# Designing a binder for the Fionnbharthvirus minor tail protein

Target sequence: MNRIVLSHDELNAGARALDAHLAEGVTAYGALVAAVAAVNRVRSEVADPAEGELRMSPMGTWAQRQGGRWVLMFPSSNEKVYGCDEQVASWPVVGNANAGEQQ

Starting binder: SPPLVYEVDLDPGNLTPESAARLLAAIPVKLGLTGPGRDRYFRIFRDFLAEVDPDYFDAVTDDDLRARFDEAVREAEELAA

The predicted pose of the binder on its target:
Amino acid sequence: MNRIVLSHDELNAGARALDAHLAEGVTAYGALVAAVAAVNRVRSEVADPAEGELRMSPMGTWAQRQGGRWVLMFPSSNEKVYGCDEQVASWPVVGNANAGEQQ
Amino acid sequence: SPPLVYEVDLDPGNLTPESAARLLAAIPVKLGLTGPGRDRYFRIFRDFLAEVDPDYFDAVTDDDLRARFDEAVREAEELAA
């Protein structure tokens, strides 16, 4: 059984969205969908990716966390491009460039 | 072993009765509401179920639904402790 502790800010965001949509006459289902979306927005804002975190897109683009930014590395180019959090948000974590290996 | 973290399935496109109950229970617990304040969230849970599975109430009493919601409240209280 997995448990999650939602933060005060996450629950407040969910509660506010739920109440606002119910007050506008949206159904319980629609209001709950809005509440979940609001919780997810706060959750996505909470964690700052670790310095050196590596992610890879399905298309093979690498992103590395450097100095509060994502540096994008394309397989066909040595050009650095900076990406925003929204661009990289769905890319799986594949490692960390700064990790010391421990066994 | 590491602590178990209770995951609510927070996918808006796949909101289940279980994840709905957990979210609706967590809000009043975190806000410190009791009795009538929790009853409001139970009613929202009932309305949600009526929308997503209208035949559900043919087989399940209001007391059975309340027990399911109260279990989600107990889980939220354990997480808050």

All structures and binding effects here are a model's predictions, presumably reasonable guesses, and none is measured.

## 1. Positions 5 and 8

Q: What do V to D at position 5 and V to I at position 8 do in the binder's strand?

A: Together they are expected to enhance affinity, and the mutant becomes the template. Binder V5 had no steady contact, whereas negatively charged D5 forms a salt bridge with target R3 and touches target V5. Binder I8 keeps the packing on target I4 and adds a backbone hydrogen bond with target N2. Either edit could be responsible.

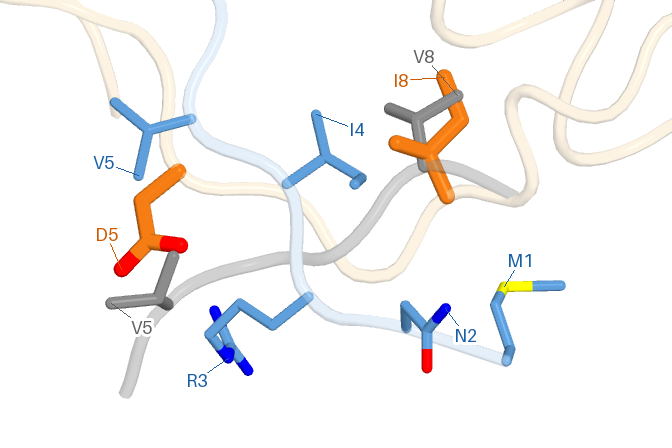
The edits at 5 and 8 beside target M1 to V5, with old side chains gray, new ones orange and target residues blue. Here and below, any dashes link polar atoms that lie close in one sampled model; the text goes by what most predictions agree on, which may be fewer bonds.

## 2. Positions 4, 7 and 48

Q: How do L to I at position 4, E to P at position 7 and F to L at position 48 fare?

A: The mutant scores far below the template. In the template, binder L4 pairs with target L6, binder E7 forms a salt bridge with target R3, and binder F48, in the second helix, rests on target Y29 and L32. The mutant cannot be placed reliably, so its contacts offer no explanation.

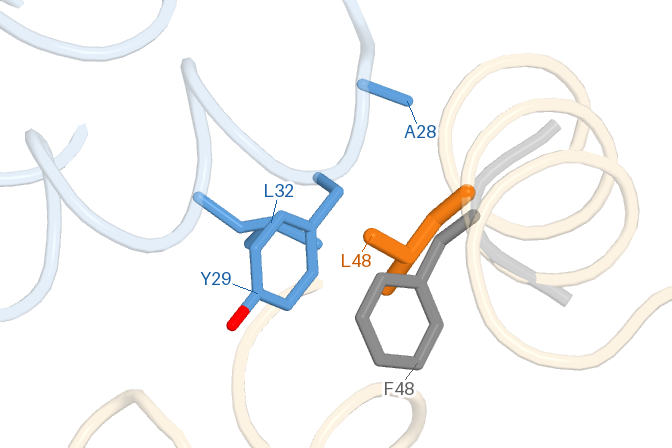
F to L at 48, overlaid on the template's pose near target A28, Y29 and L32.

## 3. Position 44

Q: What happens with I to V at position 44, in the second helix?

A: Predicted affinity is essentially unchanged, and the template stays. Binder I44 packs against target L22, while the shorter V44 only grazes it and its neighbors. Snug packing here appears dispensable in this template.

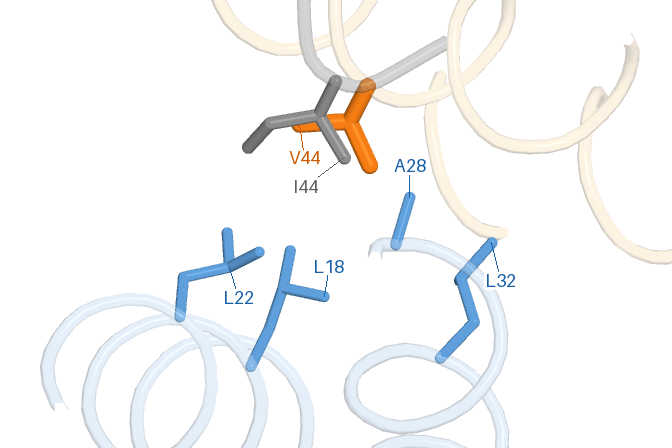
I to V at 44 among target L18, L22, A28 and L32.

## 4. Position 6

Q: What about Y to I at position 6, in the strand?

A: This mutant is predicted to bind more tightly and becomes the template. Both residues pair with the backbone of target I4 and pack on target L6, so these contacts do not explain the gain. Compact, branched isoleucine suits strands and may simply fit better.

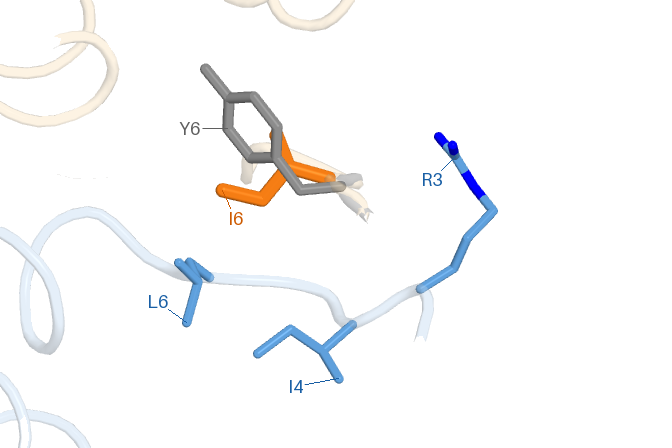
Y to I at 6 beside target R3, I4 and L6.

## 5. Positions 20, 41 and 48

Q: What follows from A to E at position 20, Y to L at position 41 and F to L at position 48?

A: The mutant comes out far behind in the prediction, with no trustworthy pose. In the template, binder A20 skims target L32, binder Y41 packs on target L18, and binder F48 covers target Y29 and L32. Adding charge while removing aromatic rings may suit this hydrophobic surface poorly.

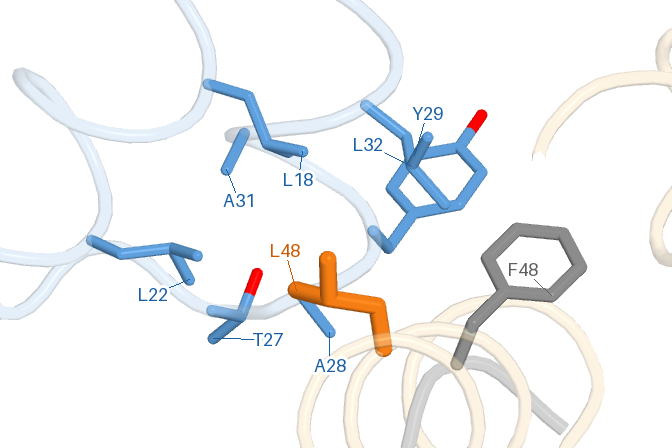
F to L at 48, overlaid on the template's pose near target L18, Y29 and L32.

## 6. Positions 5, 20 and 31

Q: How does the binder take D to V at position 5, A to M at position 20 and L to Y at position 31?

A: The edits are expected to reduce affinity. In the first helix, binder M20 reaches target L32 and V36, and binder Y31 hydrogen-bonds to target N12. However, valine at 5 gives up the salt bridge to target R3, and backbone bonds from binder L4 and I6 disappear. The strand's losses may outweigh the helix's gains.

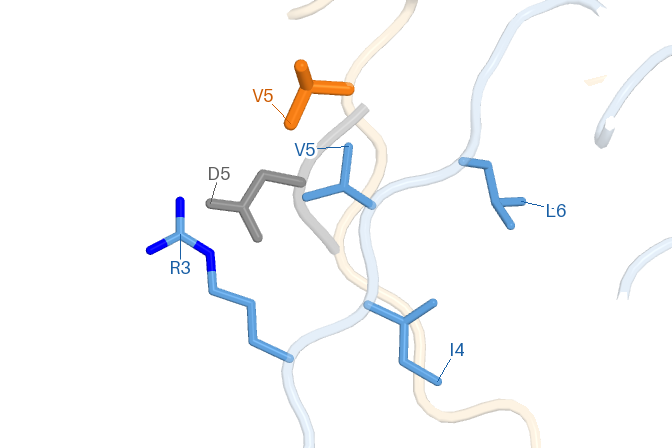
D to V at 5 beside target R3 to L6.

## 7. Position 3

Q: What does P to D at position 3, just before the strand, do?

A: It scores below the template. Binder D3 retains proline's contact with target V5 and adds target S7, but hydrogen bonds to target R3 and N2 vanish farther along the strand. Rigid proline may help hold the strand in place.

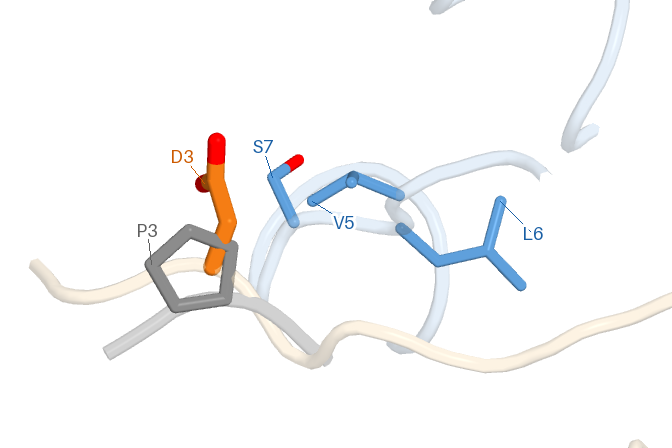
P to D at 3 near target V5, L6 and S7.

## 8. Position 7

Q: What does E to P at position 7 do alone?

A: Binding is predicted to be weaker. Binder E7 touches target M1 and R3, while P7 touches only the latter. Proline lacks a backbone NH and restricts the chain's shape, which probably strains the strand.

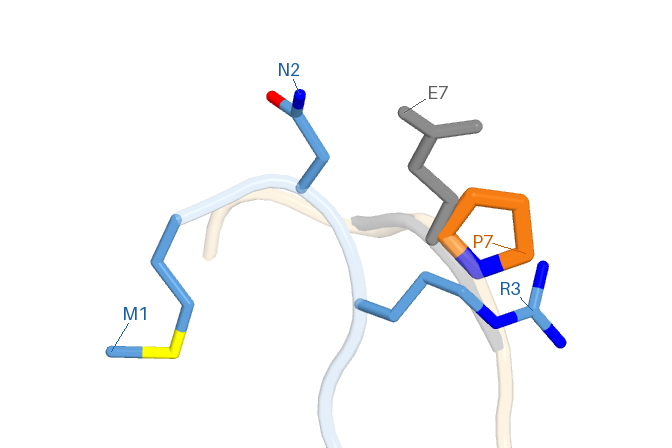
E to P at 7 beside target M1, N2 and R3.

## 9. Positions 47 and 48

Q: How do D to R at position 47 and F to L at position 48 fare?

A: Expected affinity drops sharply. Binder R47, like D47, only brushes the target around A28. Binder L48 keeps target Y29 but trades target L32 for A28, suggesting that leucine fills the ring's space poorly, though neither edit is isolated.

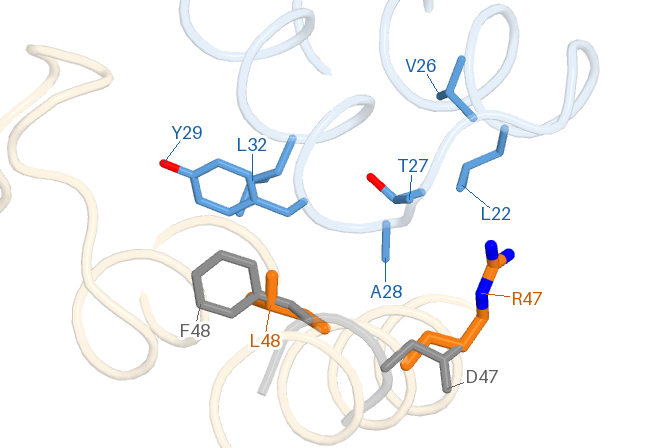
The edits at 47 and 48 near target A28, Y29 and L32.

## 10. Positions 12, 18 and 40

Q: What comes of P to L at position 12, E to V at position 18 and R to F at position 40?

A: The mutant falls far below the template in the prediction. Binder L12, in a loop, packs on target V36 as proline did, and position 18 had little contact to lose. Uncharged binder F40 cannot keep arginine's salt bridge to target D19. That may contribute, as may lost hydrogen bonds to target N2, R3 and N40.

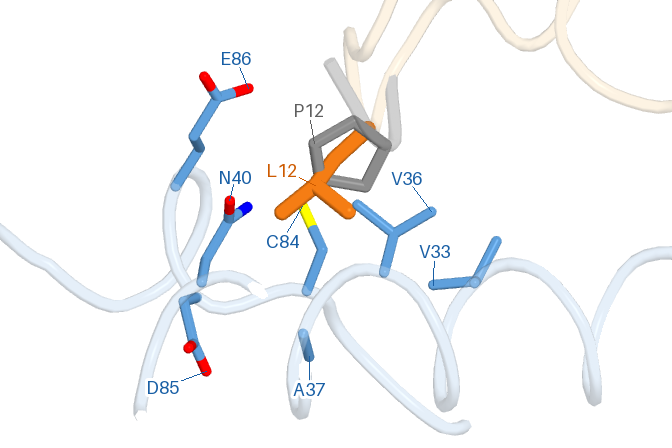
P to L at 12 near target V33, V36 and N40, with the old binder overlaid.

## 11. Position 7

Q: What happens with E to Q at position 7?

A: The mutant scores level with the template, which is retained. Binder Q7 touches target R3 but loses target M1, just as proline did. Proline's penalty therefore probably comes from its backbone rather than the lost charge or contact.

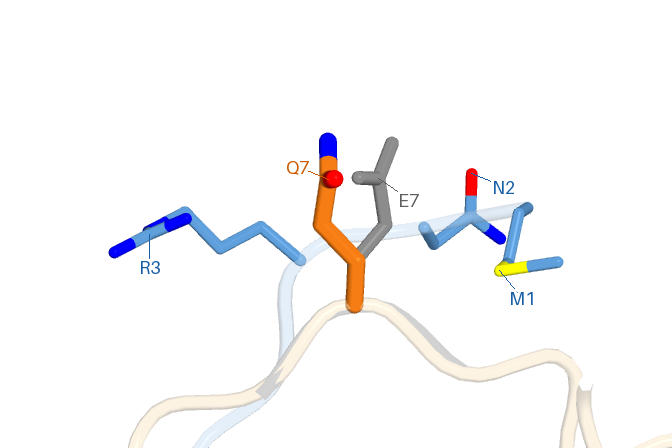
E to Q at 7 beside target M1, N2 and R3.

## 12. Positions 4, 7 and 8

Q: What about L to N at position 4, E to Q at position 7 and I to S at position 8?

A: This mutant is predicted to bind much more weakly. Binder N4 and S8 make no steady contact, losing the pairing with target L6 and N2, and binder Q7 drifts toward target R43. Since glutamine alone is tolerated, the polar replacements at 4 and 8 are the likelier cause.

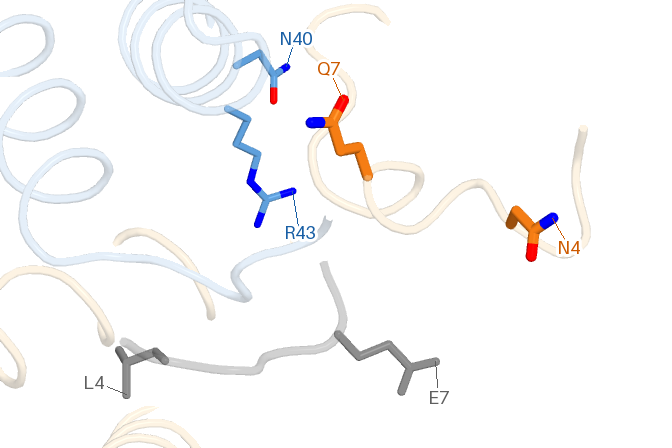
The edits at 4 and 7 near target N40 and R43, with the old binder overlaid.

## 13. Positions 4, 20 and 30

Q: What do L to I at position 4, A to G at position 20 and K to S at position 30 do?

A: The mutant comes out ahead in the prediction and becomes the template. Binder I4 keeps the backbone bond with target L6 and adds hydrophobic packing on target L11. Binder S30 retains target L11 but leaves target H8, now touched by binder S1. Binder G20 remains marginal to target L32, while binder L15 gains target Y29 and V33. Credit cannot be divided among the edits.

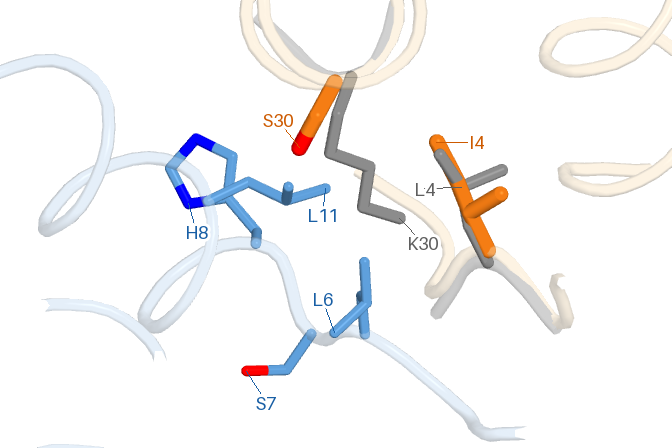
The edits at 4 and 30 beside target L6, H8 and L11.

## 14. Positions 7, 44 and 47

Q: How do E to P at position 7, I to V at position 44 and D to R at position 47 combine?

A: They are expected to reduce affinity greatly. Binder P7 keeps target M1 and adds R3, binder V44 stays on target L22, and binder R47 settles against target A28. Binder L31 loses target N12, but the contacts hardly explain so large a drop.

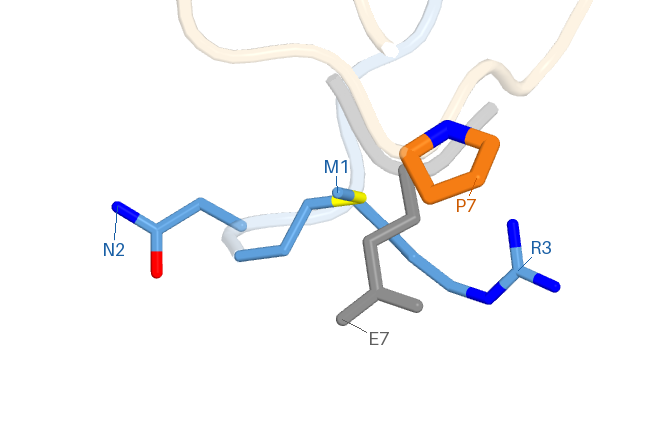
E to P at 7 near target M1 to R3, with the old binder overlaid.

## 15. Positions 7 and 48

Q: What about E to P at position 7 with F to L at position 48?

A: The pair scores far below the template. Binder P7 exchanges target M1 for R3, and binder L48 still touches target Y29 and L32. Proline alone costs less in an earlier template, hinting that the smaller side chain at 48 adds a penalty.

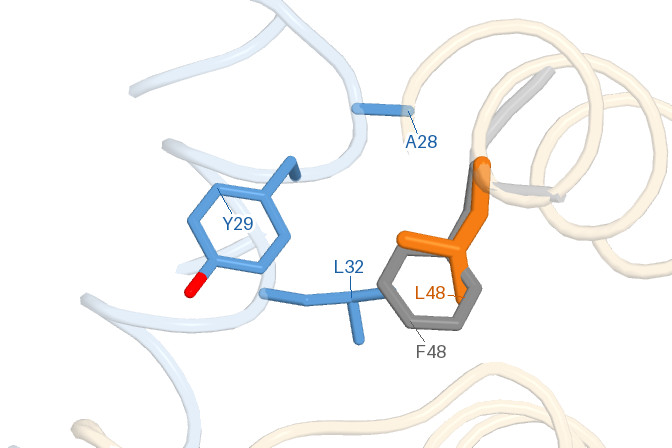
F to L at 48 beside target A28, Y29 and L32.

## 16. Positions 47 and 48

Q: How do D to R at position 47 and F to L at position 48 fare in this template?

A: Predicted binding is again weaker, though less dramatically. Binder R47 finds no firm partner, and binder L48 again shifts from target L32 to A28, consistent with a preference for the larger ring.

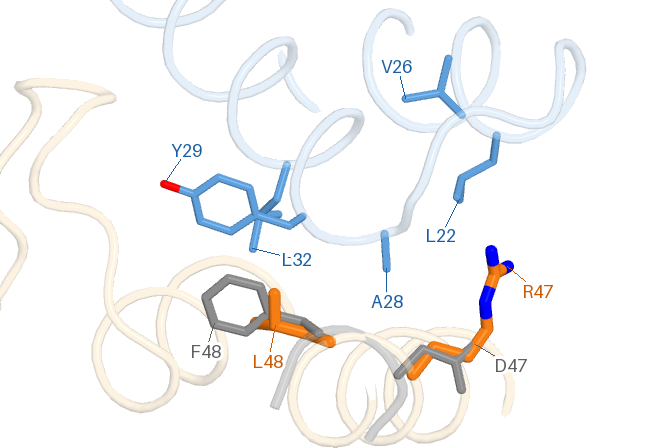
The edits at 47 and 48 near target V26, A28, Y29 and L32.

## 17. Positions 8 and 22

Q: What follows from I to M at position 8 and R to E at position 22?

A: The mutant ends up far behind in the prediction. Binder M8 keeps target N2 and I4 and reaches target V36, which binder L10 loses. Binder E22, in the first helix, drops a faint contact with target M1. Methionine may displace its neighbor, or the charge reversal may unsettle the binder.

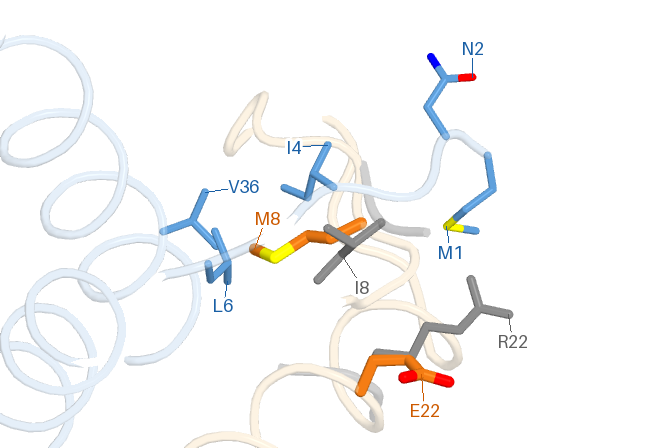
The edits at 8 and 22 near target M1, N2, I4 and V36.

## 18. Positions 6, 30 and 52

Q: What do I to P at position 6, S to Q at position 30 and V to T at position 52 do?

A: Much weaker binding is predicted. Binder P6 loses the pairing with target I4 and the packing on target L6, and binder I4 also comes unpaired. Binder Q30 gains a hydrogen bond to target L6, and binder T52 stays on target Y29. Proline, with no backbone NH to donate, is the likeliest cause.

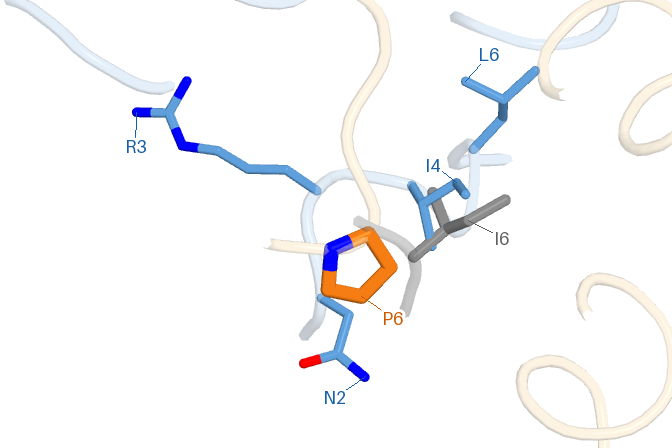
I to P at 6 near target N2, R3, I4 and L6.

## 19. Positions 7 and 47

Q: How do E to P at position 7 and D to R at position 47 fare?

A: They are expected to reduce affinity, although no contact is lost: binder P7 touches target M1 and R3, and binder R47 rests on target A28. Strand strain remains plausible. The drop is milder than in mutant 14, so valine at 44 may be costly in that combination.

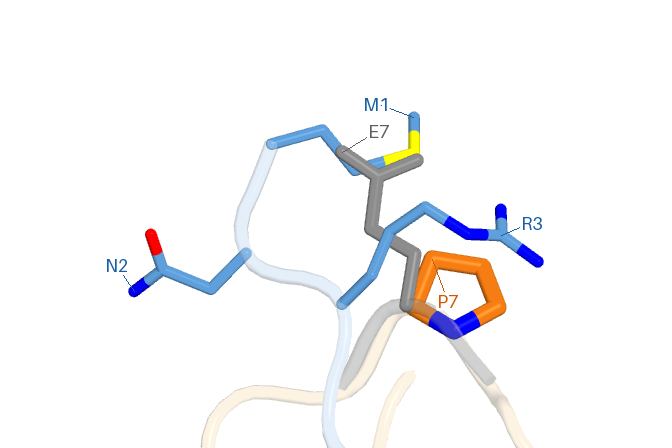
E to P at 7 beside target M1, N2 and R3.

## The best design and what the target wants

Mutant 13 is the best overall and scores far above the starting binder, with a confidently predicted interface. It carries I4, D5, I6, I8, G20 and S30.

Final binder: SPPIDIEIDLDPGNLTPESGARLLAAIPVSLGLTGPGRDRYFRIFRDFLAEVDPDYFDAVTDDDLRARFDEAVREAEELAA

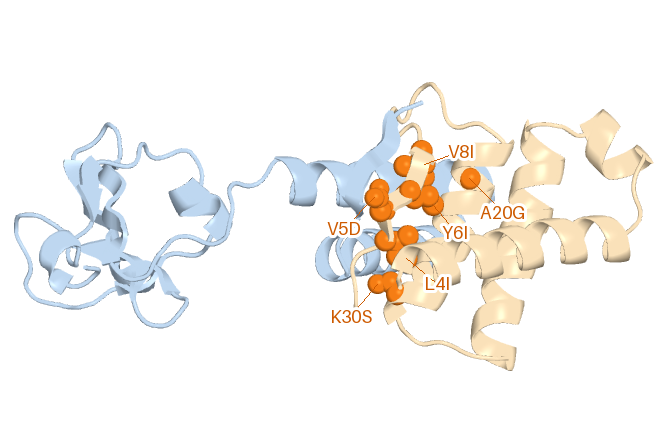
The final complex, with the target pale blue, the binder pale orange and the changed side chains as orange spheres.

The predictions favor a binder strand paired with target N2 to L6, with isoleucine at 4, 6 and 8, aspartate at 5 facing target R3, and proline just ahead at 3. Binder position 7 accepts glutamate or glutamine.

Against the target's helices, the favored design uses hydrophobic side chains: binder L10 and P12 on target V36, binder L15, L23 and L24 on target L32, binder Y41 and I44 on target L18 and L22, and binder F48 on target Y29 and L32. Binder R40 supplies a positive charge for target D19. Many of these positions are never varied alone.

The predictions argue against proline within the strand and aspartate at 3. Less certainly, because the edits come in groups, they disfavor polar residues at 4 and 8, removing the charge at 5 or 40, and leucine at 48.